The target is a short subunit dehydrogenase from Pseudomonadota, possibly just one domain of the protein. The site is mostly helical, with arginines, acidic residues and nonpolar patches side by side. The binder is a nanobody of 116 residues.

Target sequence: MSINGKVVLVTGAGQGIGRGIALRLARDGADIALVDLNDDKIKLVAEEVKALGRRAITIKADISVREEVFAAVNEAEKQLGGFDVIVNNAGISQTKNLLSVTSRK

Starting nanobody: QVQLQESGGGLVQPGGSLRLSCAASGDISRFDMMGWYRQSPGKQRELVATILSDGTAHHVYSVKGRFTISRENAKNAWYLQMNSLKPEDTGVYYCHAPTFGTDESWGQGTQVTVSS

Backbone model:
Amino acid sequence: MSINGKVVLVTGAGQGIGRGIALRLARDGADIALVDLNDDKIKLVAEEVKALGRRAITIKADISVREEVFAAVNEAEKQLGGFDVIVNNAGISQTKNLLSVTSRK
Amino acid sequence: QVQLQESGGGLVQPGGSLRLSCAASGDISRFDMMGWYRQSPGKQRELVATILSDGTAHHVYSVKGRFTISRENAKNAWYLQMNSLKPEDTGVYYCHAPTFGTDESWGQGTQVTVSS
């Protein structure tokens, strides 16, 4: 599946596997919304995504709190023009399956 | 496992130059992206510059035109040429090769101090 031109939201994106997924997806042409409790870490990952030539936004959110998940999704839609995929690396999916692709609205 | 070692830091006056080196213990051709990062006192670690395997380089705005990242595959090394140094460039500089998934290790870094 081609990820080029997609908008992807990645949870747990500040370190470890989530950071690696975000950077790989960015290399493959995706714009990334980076979600993590640690704002400083996702700011660094955002700069790495931008160095790969893609757009990135950072969203500090506790994904165990439903309202924060909805806010993060809404903010990603506003700033990146929608999203196609949610990668739930933080172990809890509140909205969509890990690594699934959805149609943009 | 490839080990990375930074060197070339030191004390310089404003306006001076330094060249940082990042030596690898193994073949660097397997890394798609390499970067220089820095951590200033009291601040979080930040990206300074990146270079891709095809030689494409990106520099953050604060160092654009003053710093140049490069790589030399034959020597398994990366470099950061730092010109027109300013006091705000003071910090510990790290080389780091982001890899898919898991690499959270950082070396000791090399200290750069810019002061009159």

Numbering runs sequentially along each chain, without an antibody numbering scheme. All structures and outcomes here are computed rather than measured, so real binding may differ.

At the start, the nanobody's CDR3 loop lies along the target's Q15 to R24, while CDR1 and CDR2 reach the target's R27, A51 and L52. Framework residues meet the target's D40, L44, E47 and E48. Each round makes one or more swaps in the template, meaning the best design so far, and is judged against it.

## Round 1: positions 100 and 104

Q: What happens with F to D at position 100 and E to H at position 104?

A: The pair is predicted to diminish binding sharply. In CDR3, F100 rests against the target's G20, I21 and R24, while E104 contacts Q15 and hydrogen-bonds to the G16 backbone. The variant cannot be placed reliably. Losing a broad aromatic surface may hurt, but either swap could be responsible.

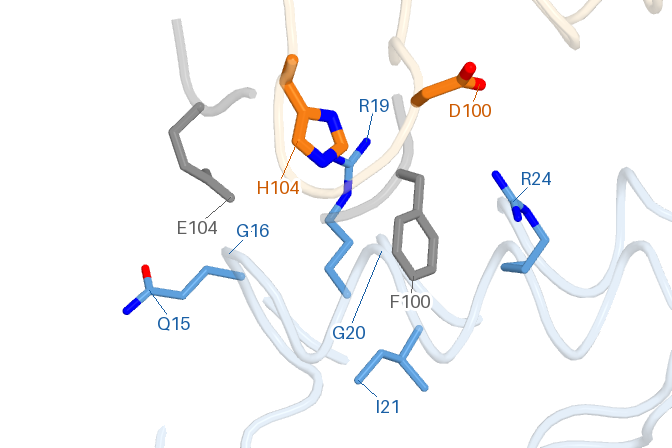
F to D at 100 and E to H at 104, overlaid on the earlier pose near the target's G16, G20 and R24, with old side chains gray, new ones orange and target residues blue. Each close-up shows one of several predicted models, with close polar atoms joined by dashes; the text follows the consensus of the predictions, so the two can differ.

## Round 2: positions 32 and 103

Q: How about D to Y at position 32 with D to W at position 103?

A: This is computed to be unfavorable, and the pose becomes uncertain. CDR1's D32 forms a salt bridge with the target's R27, and CDR3's D103 grazes R19. Both swaps remove a negative charge near an arginine, a plausible cost.

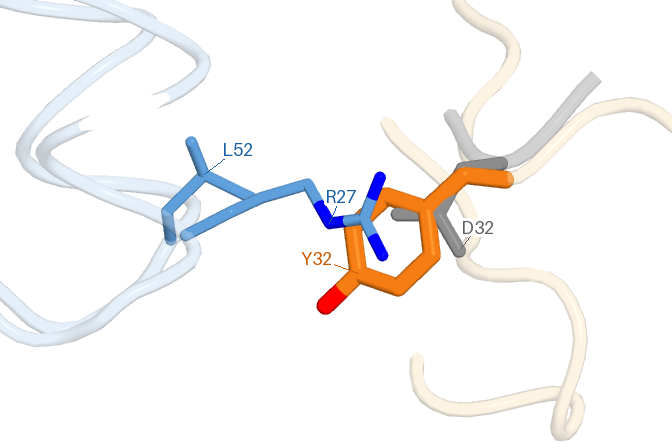
D to Y at 32, overlaid on the earlier pose beside the target's R27 and L52.

## Round 3: positions 50 and 58

Q: What do T to G at position 50 and H to F at position 58 do in CDR2?

A: They are predicted to diminish binding greatly. Both original residues sit against the target's A51, and no dependable pose remains. Glycine removes a side chain and phenylalanine enlarges one, so the fit around that alanine may suffer.

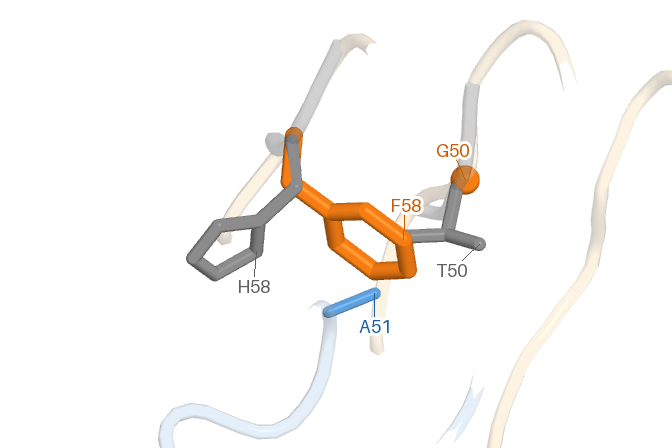
T to G at 50 and H to F at 58, overlaid on the earlier pose by the target's A51.

## Round 4: positions 33, 52 and 100

Q: What comes of M to K at position 33, L to M at position 52 and F to L at position 100?

A: The trio is computed to be highly unfavorable, with no trustworthy pose. The binder's M33 and L52 both cover the target's L52, a greasy spot where lysine's charge would be awkward. Position 100 also loses its ring, so the cause is unresolved.

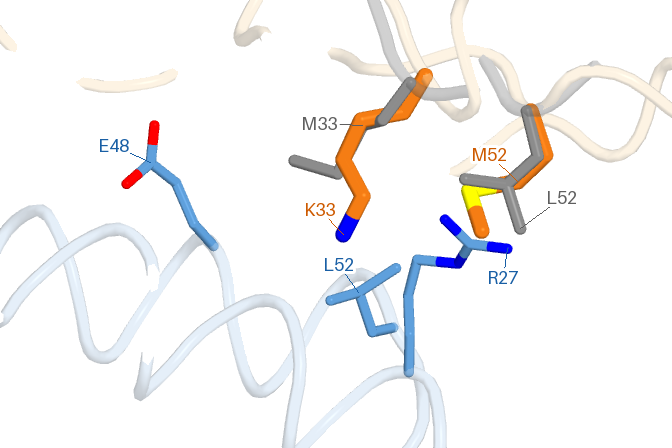
M to K at 33 and L to M at 52, overlaid on the earlier pose near the target's R27, E48 and L52.

## Round 5: positions 32, 52 and 104

Q: And D to I at position 32, L to M at position 52 and E to M at position 104?

A: These are predicted to diminish binding by a wide margin, leaving the placement unclear. Nonpolar side chains can reproduce neither D32's salt bridge to the target's R27 nor a carboxylate's hydrogen bond to G16. The altered contact with the target's L52 may matter too.

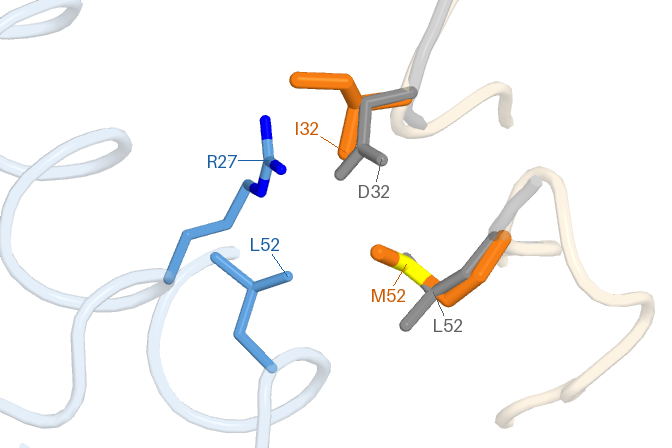
D to I at 32 and L to M at 52, overlaid on the earlier pose by the target's R27 and L52.

## Round 6: positions 33 and 98

Q: How does the design respond to M to I at position 33 and P to L at position 98?

A: The result is computed to be strongly unfavorable, without a convincing pose. M33 touches the target's L52, and CDR3's P98 lies against R19 and L23. Both replacements are nonpolar, so shape may be the trouble.

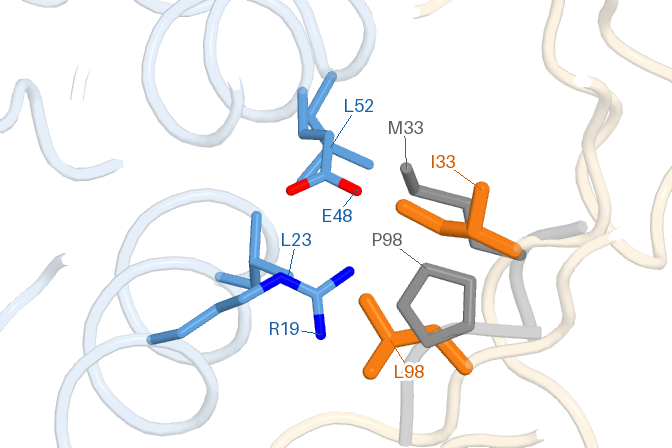
M to I at 33 and P to L at 98, overlaid on the earlier pose among the target's R19, L23, E48 and L52.

## Round 7: position 102

Q: What does T to P at position 102 do?

A: It is predicted to boost binding, and this design becomes the template. Both residues only brush the target's G16 and I17, and the binder's L47 loses its contact with E48. The contacts don't explain the gain, though proline may stiffen CDR3 in a useful shape.

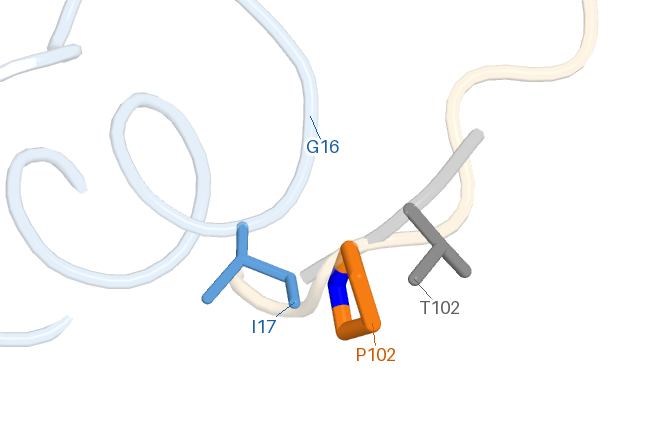
T to P at 102, next to the target's G16 and I17.

## Round 8: position 58

Q: What about H to L at position 58?

A: This single swap is predicted to diminish binding severely. H58 lies against the target's A51, and with leucine the pose is unreliable. Since phenylalanine also appears in a poor variant, the position may need histidine's particular shape or polarity.

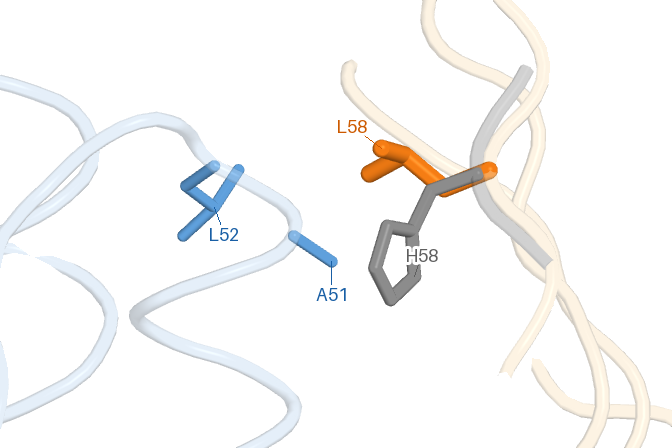
H to L at 58, overlaid on the earlier pose near the target's A51 and L52.

## Round 9: position 102

Q: How does P to K at position 102 fare?

A: It is computed to be very unfavorable. Proline's light touch on the target's G16 and I17 gives way to no lasting contact. Lysine frees the backbone and brings a positive charge toward an arginine-rich helix, and either could be costly.

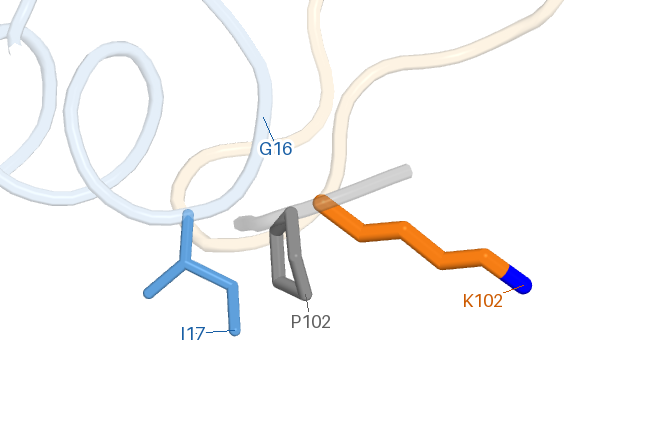
P to K at 102, by the target's G16 and I17.

## Round 10: positions 34 and 100

Q: What follows from M to L at position 34 and F to Y at position 100?

A: Together they are predicted to boost binding, and both enter the template. CDR1's position 34 makes no regular target contact before or after. F100 by now lies against the target's L23, R24 and R27, and tyrosine keeps that footprint. Its hydroxyl may suit the polar arginines, or L34 may settle the nanobody's core; the contacts cannot say which.

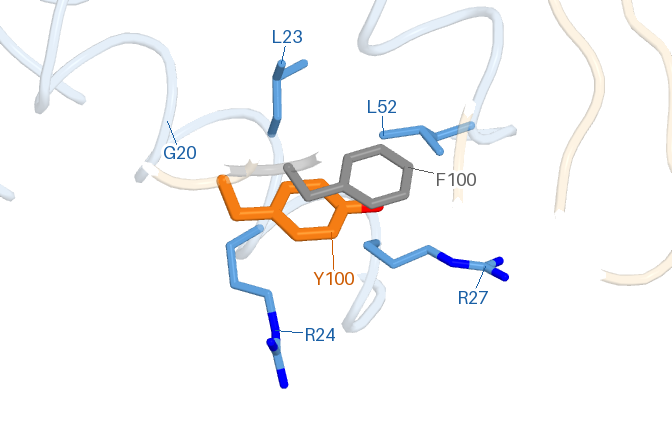
F to Y at 100, with the target's L23, R24 and R27 among the residues drawn.

## Round 11: position 98

Q: What is the effect of P to D at position 98?

A: It is computed to be about neutral, so the template stays. Proline only skims the target's R19, L23 and E48, whereas aspartate forms a salt bridge with R19, and Y100 gains a backbone hydrogen bond with R24. However, D32 loses its bridge to R27, and E104 leaves Q15 and G16 and sits near the like-charged E48. Gains and losses seem to cancel.

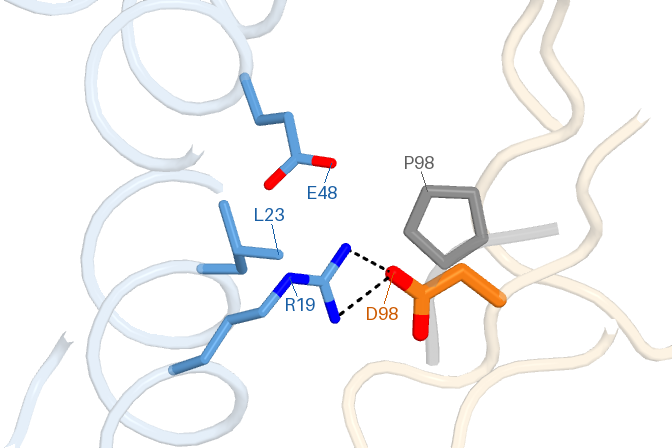
P to D at 98, near the target's R19, L23 and E48.

## Round 12: positions 58, 102 and 104

Q: What happens with H to F at position 58, P to G at position 102 and E to D at position 104?

A: The set is predicted to diminish binding heavily, and no clear pose emerges. In the template, H58 meets the target's A51, P102 presses on G16 and I17, and E104 reaches Q15, G16 and R19, the last through a salt bridge. A changed ring, a looser loop and a shorter acid are all suspects.

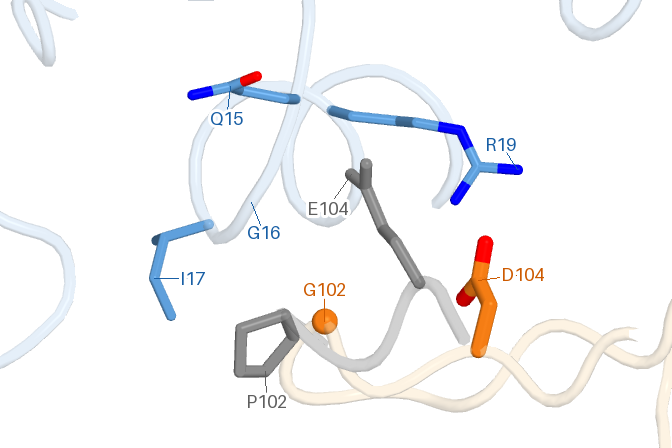
P to G at 102 and E to D at 104, overlaid on the earlier pose by the target's Q15, G16, I17 and R19.

## Round 13: positions 32, 53 and 100

Q: How about D to S at position 32, S to W at position 53 and Y to W at position 100?

A: This is computed to be markedly unfavorable, with the pose in doubt. All three original residues meet the target's R27: D32 by a salt bridge, CDR2's S53 faintly, and Y100 while also covering L23 and R24. Removing the acid while adding large rings may spoil that arrangement.

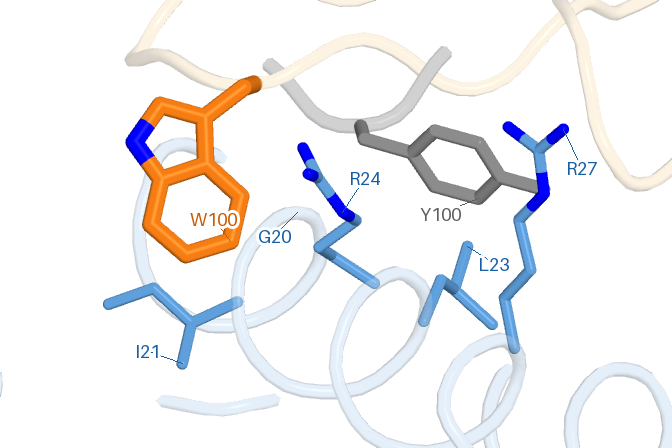
Y to W at 100, with the target's L23, R24 and R27 among the residues drawn.

## Round 14: position 30

Q: What does R to S at position 30 do in CDR1?

A: It is predicted to diminish binding drastically. Neither residue holds a contact with the target, yet Y100 comes away from the target's L23, R24 and R27, while D32 gains packing against R27. R30 may act indirectly, supporting the loop arrangement that positions Y100.

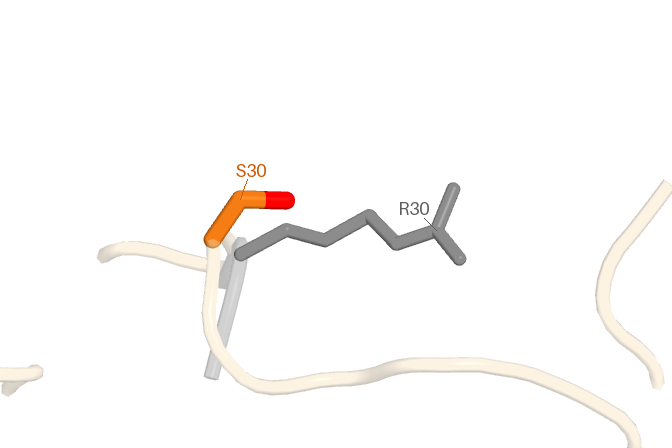
R to S at 30, with no target residue close enough to draw.

## Round 15: positions 99, 103 and 104

Q: What comes of T to D at position 99, D to K at position 103 and E to T at position 104?

A: These CDR3 swaps are computed to be deeply unfavorable. Position 99 stays at the fringe of the target's G20 and L23, now also grazing R19, and position 103 stays out of contact. T104 keeps none of glutamate's links to Q15, G16 and R19. That is the most visible loss, though it is not tested alone.

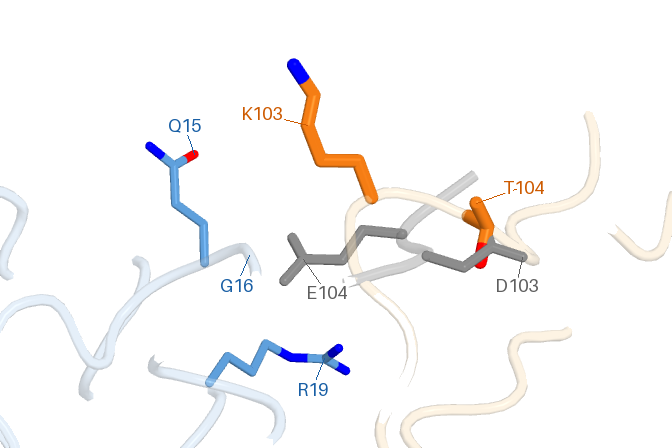
D to K at 103 and E to T at 104, near the target's Q15, G16 and R19.

## Round 16: positions 53, 98 and 99

Q: And S to Y at position 53, P to D at position 98 and T to Y at position 99?

A: The combination is predicted to boost binding and becomes the template. D98 forms a salt bridge with the target's R19, despite lying near E48. Neither tyrosine keeps a steady target contact, but the binder's D54 now bridges to R27 and the binder's L52 leans on that arginine. Packing is lost between M33 and the target's L52, P102 and G16, and E104 and Q15. Since D98 alone is neutral, one or both tyrosines probably help, perhaps by reshaping the loops.

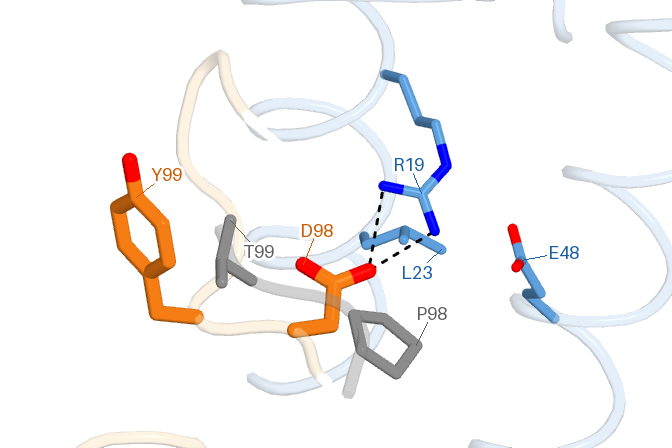
P to D at 98 and T to Y at 99, by the target's R19, L23 and E48.

## Round 17: position 98

Q: How does D to S at position 98 turn out?

A: It is computed to be strongly unfavorable. The salt bridge to the target's R19 disappears, as does the packing of P102 on I17 and E104 on R19. Serine offers neither aspartate's charge nor proline's rigidity, which may leave CDR3 poorly anchored.

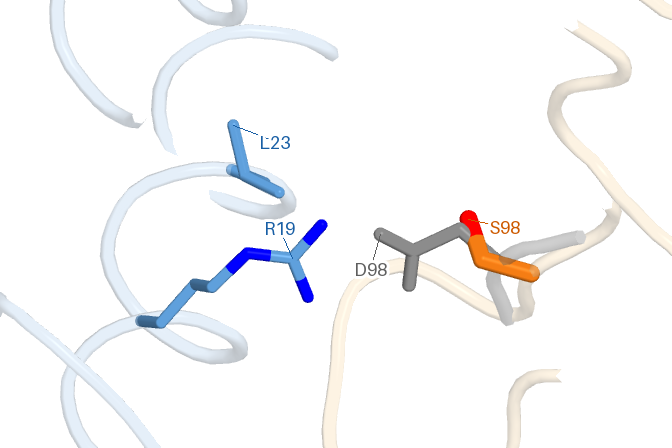
D to S at 98, beside the target's R19 and L23.

## Round 18: positions 100 and 101

Q: What happens with Y to S at position 100 and G to F at position 101?

A: The pair is predicted to diminish binding. S100 merely grazes the target's R24. Glycine at 101 hardly reaches G16 and G20, but F101 takes over tyrosine's patch on G20, L23, R24 and R27, adding the target's L52 and a backbone hydrogen bond with R24. Meanwhile the binder's L52 and D54 lose R27, and E104 loses packing on R19. Moving the ring seems to cost more than it recovers.

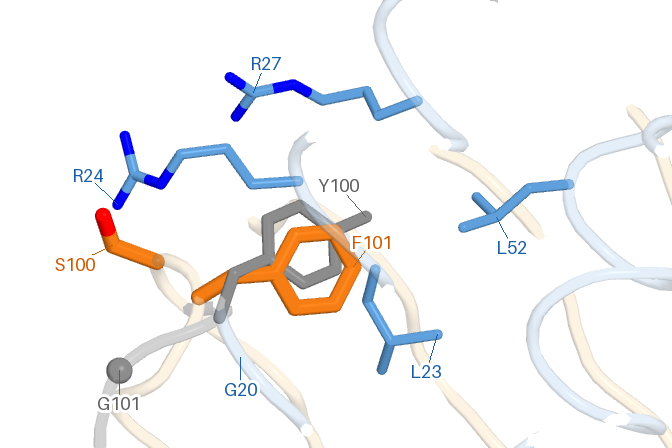
Y to S at 100 and G to F at 101, near the target's G20, L23, R24, R27 and L52.

## The resulting design

The best design is the template from round 16, predicted to bind far better than the start, with a confidently modelled interface. It carries L34, Y53, D98, Y99, Y100 and P102.

Final nanobody: QVQLQESGGGLVQPGGSLRLSCAASGDISRFDMLGWYRQSPGKQRELVATILYDGTAHHVYSVKGRFTISRENAKNAWYLQMNSLKPEDTGVYYCHADYYGPDESWGQGTQVTVSS

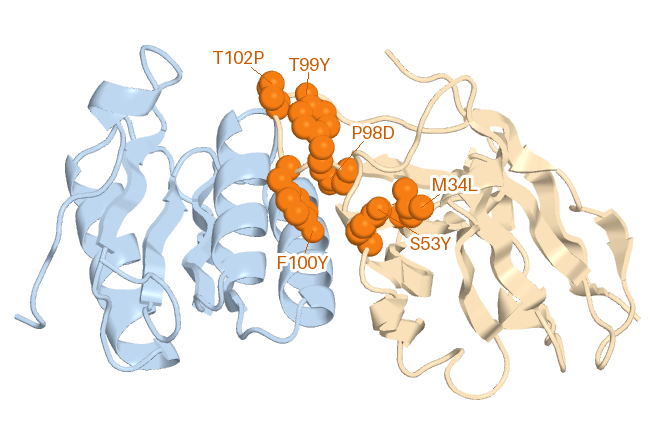
The whole final complex, with the target pale blue, the binder pale orange and side chains that differ from the start as orange spheres.

## What this target wants

The predictions favor acids facing the target's arginines: D32 and D54 at R27, and D98 and E104 at R19, even with the target's E48 nearby. They also favor an aromatic ring at binder position 100, tyrosine in the best design, lying across the target's G20, L23, R24 and R27.

Proline suits binder position 102, beside the target's I17, and histidine suits position 58, against A51. The binder's L52 provides nonpolar cover for the target's R27 and L52. M33 and the untested framework residues Y37, Q44 and L47 hold the stretch from the target's D40 to E48.

The clearest things to avoid, each predicted to be costly alone, are leucine at 58, lysine at 102, serine at 98 and serine at 30, a position that matters without touching the target. Replacing D32 or E104, or taking the ring away from position 100, also looks risky, although that evidence comes only from combined swaps.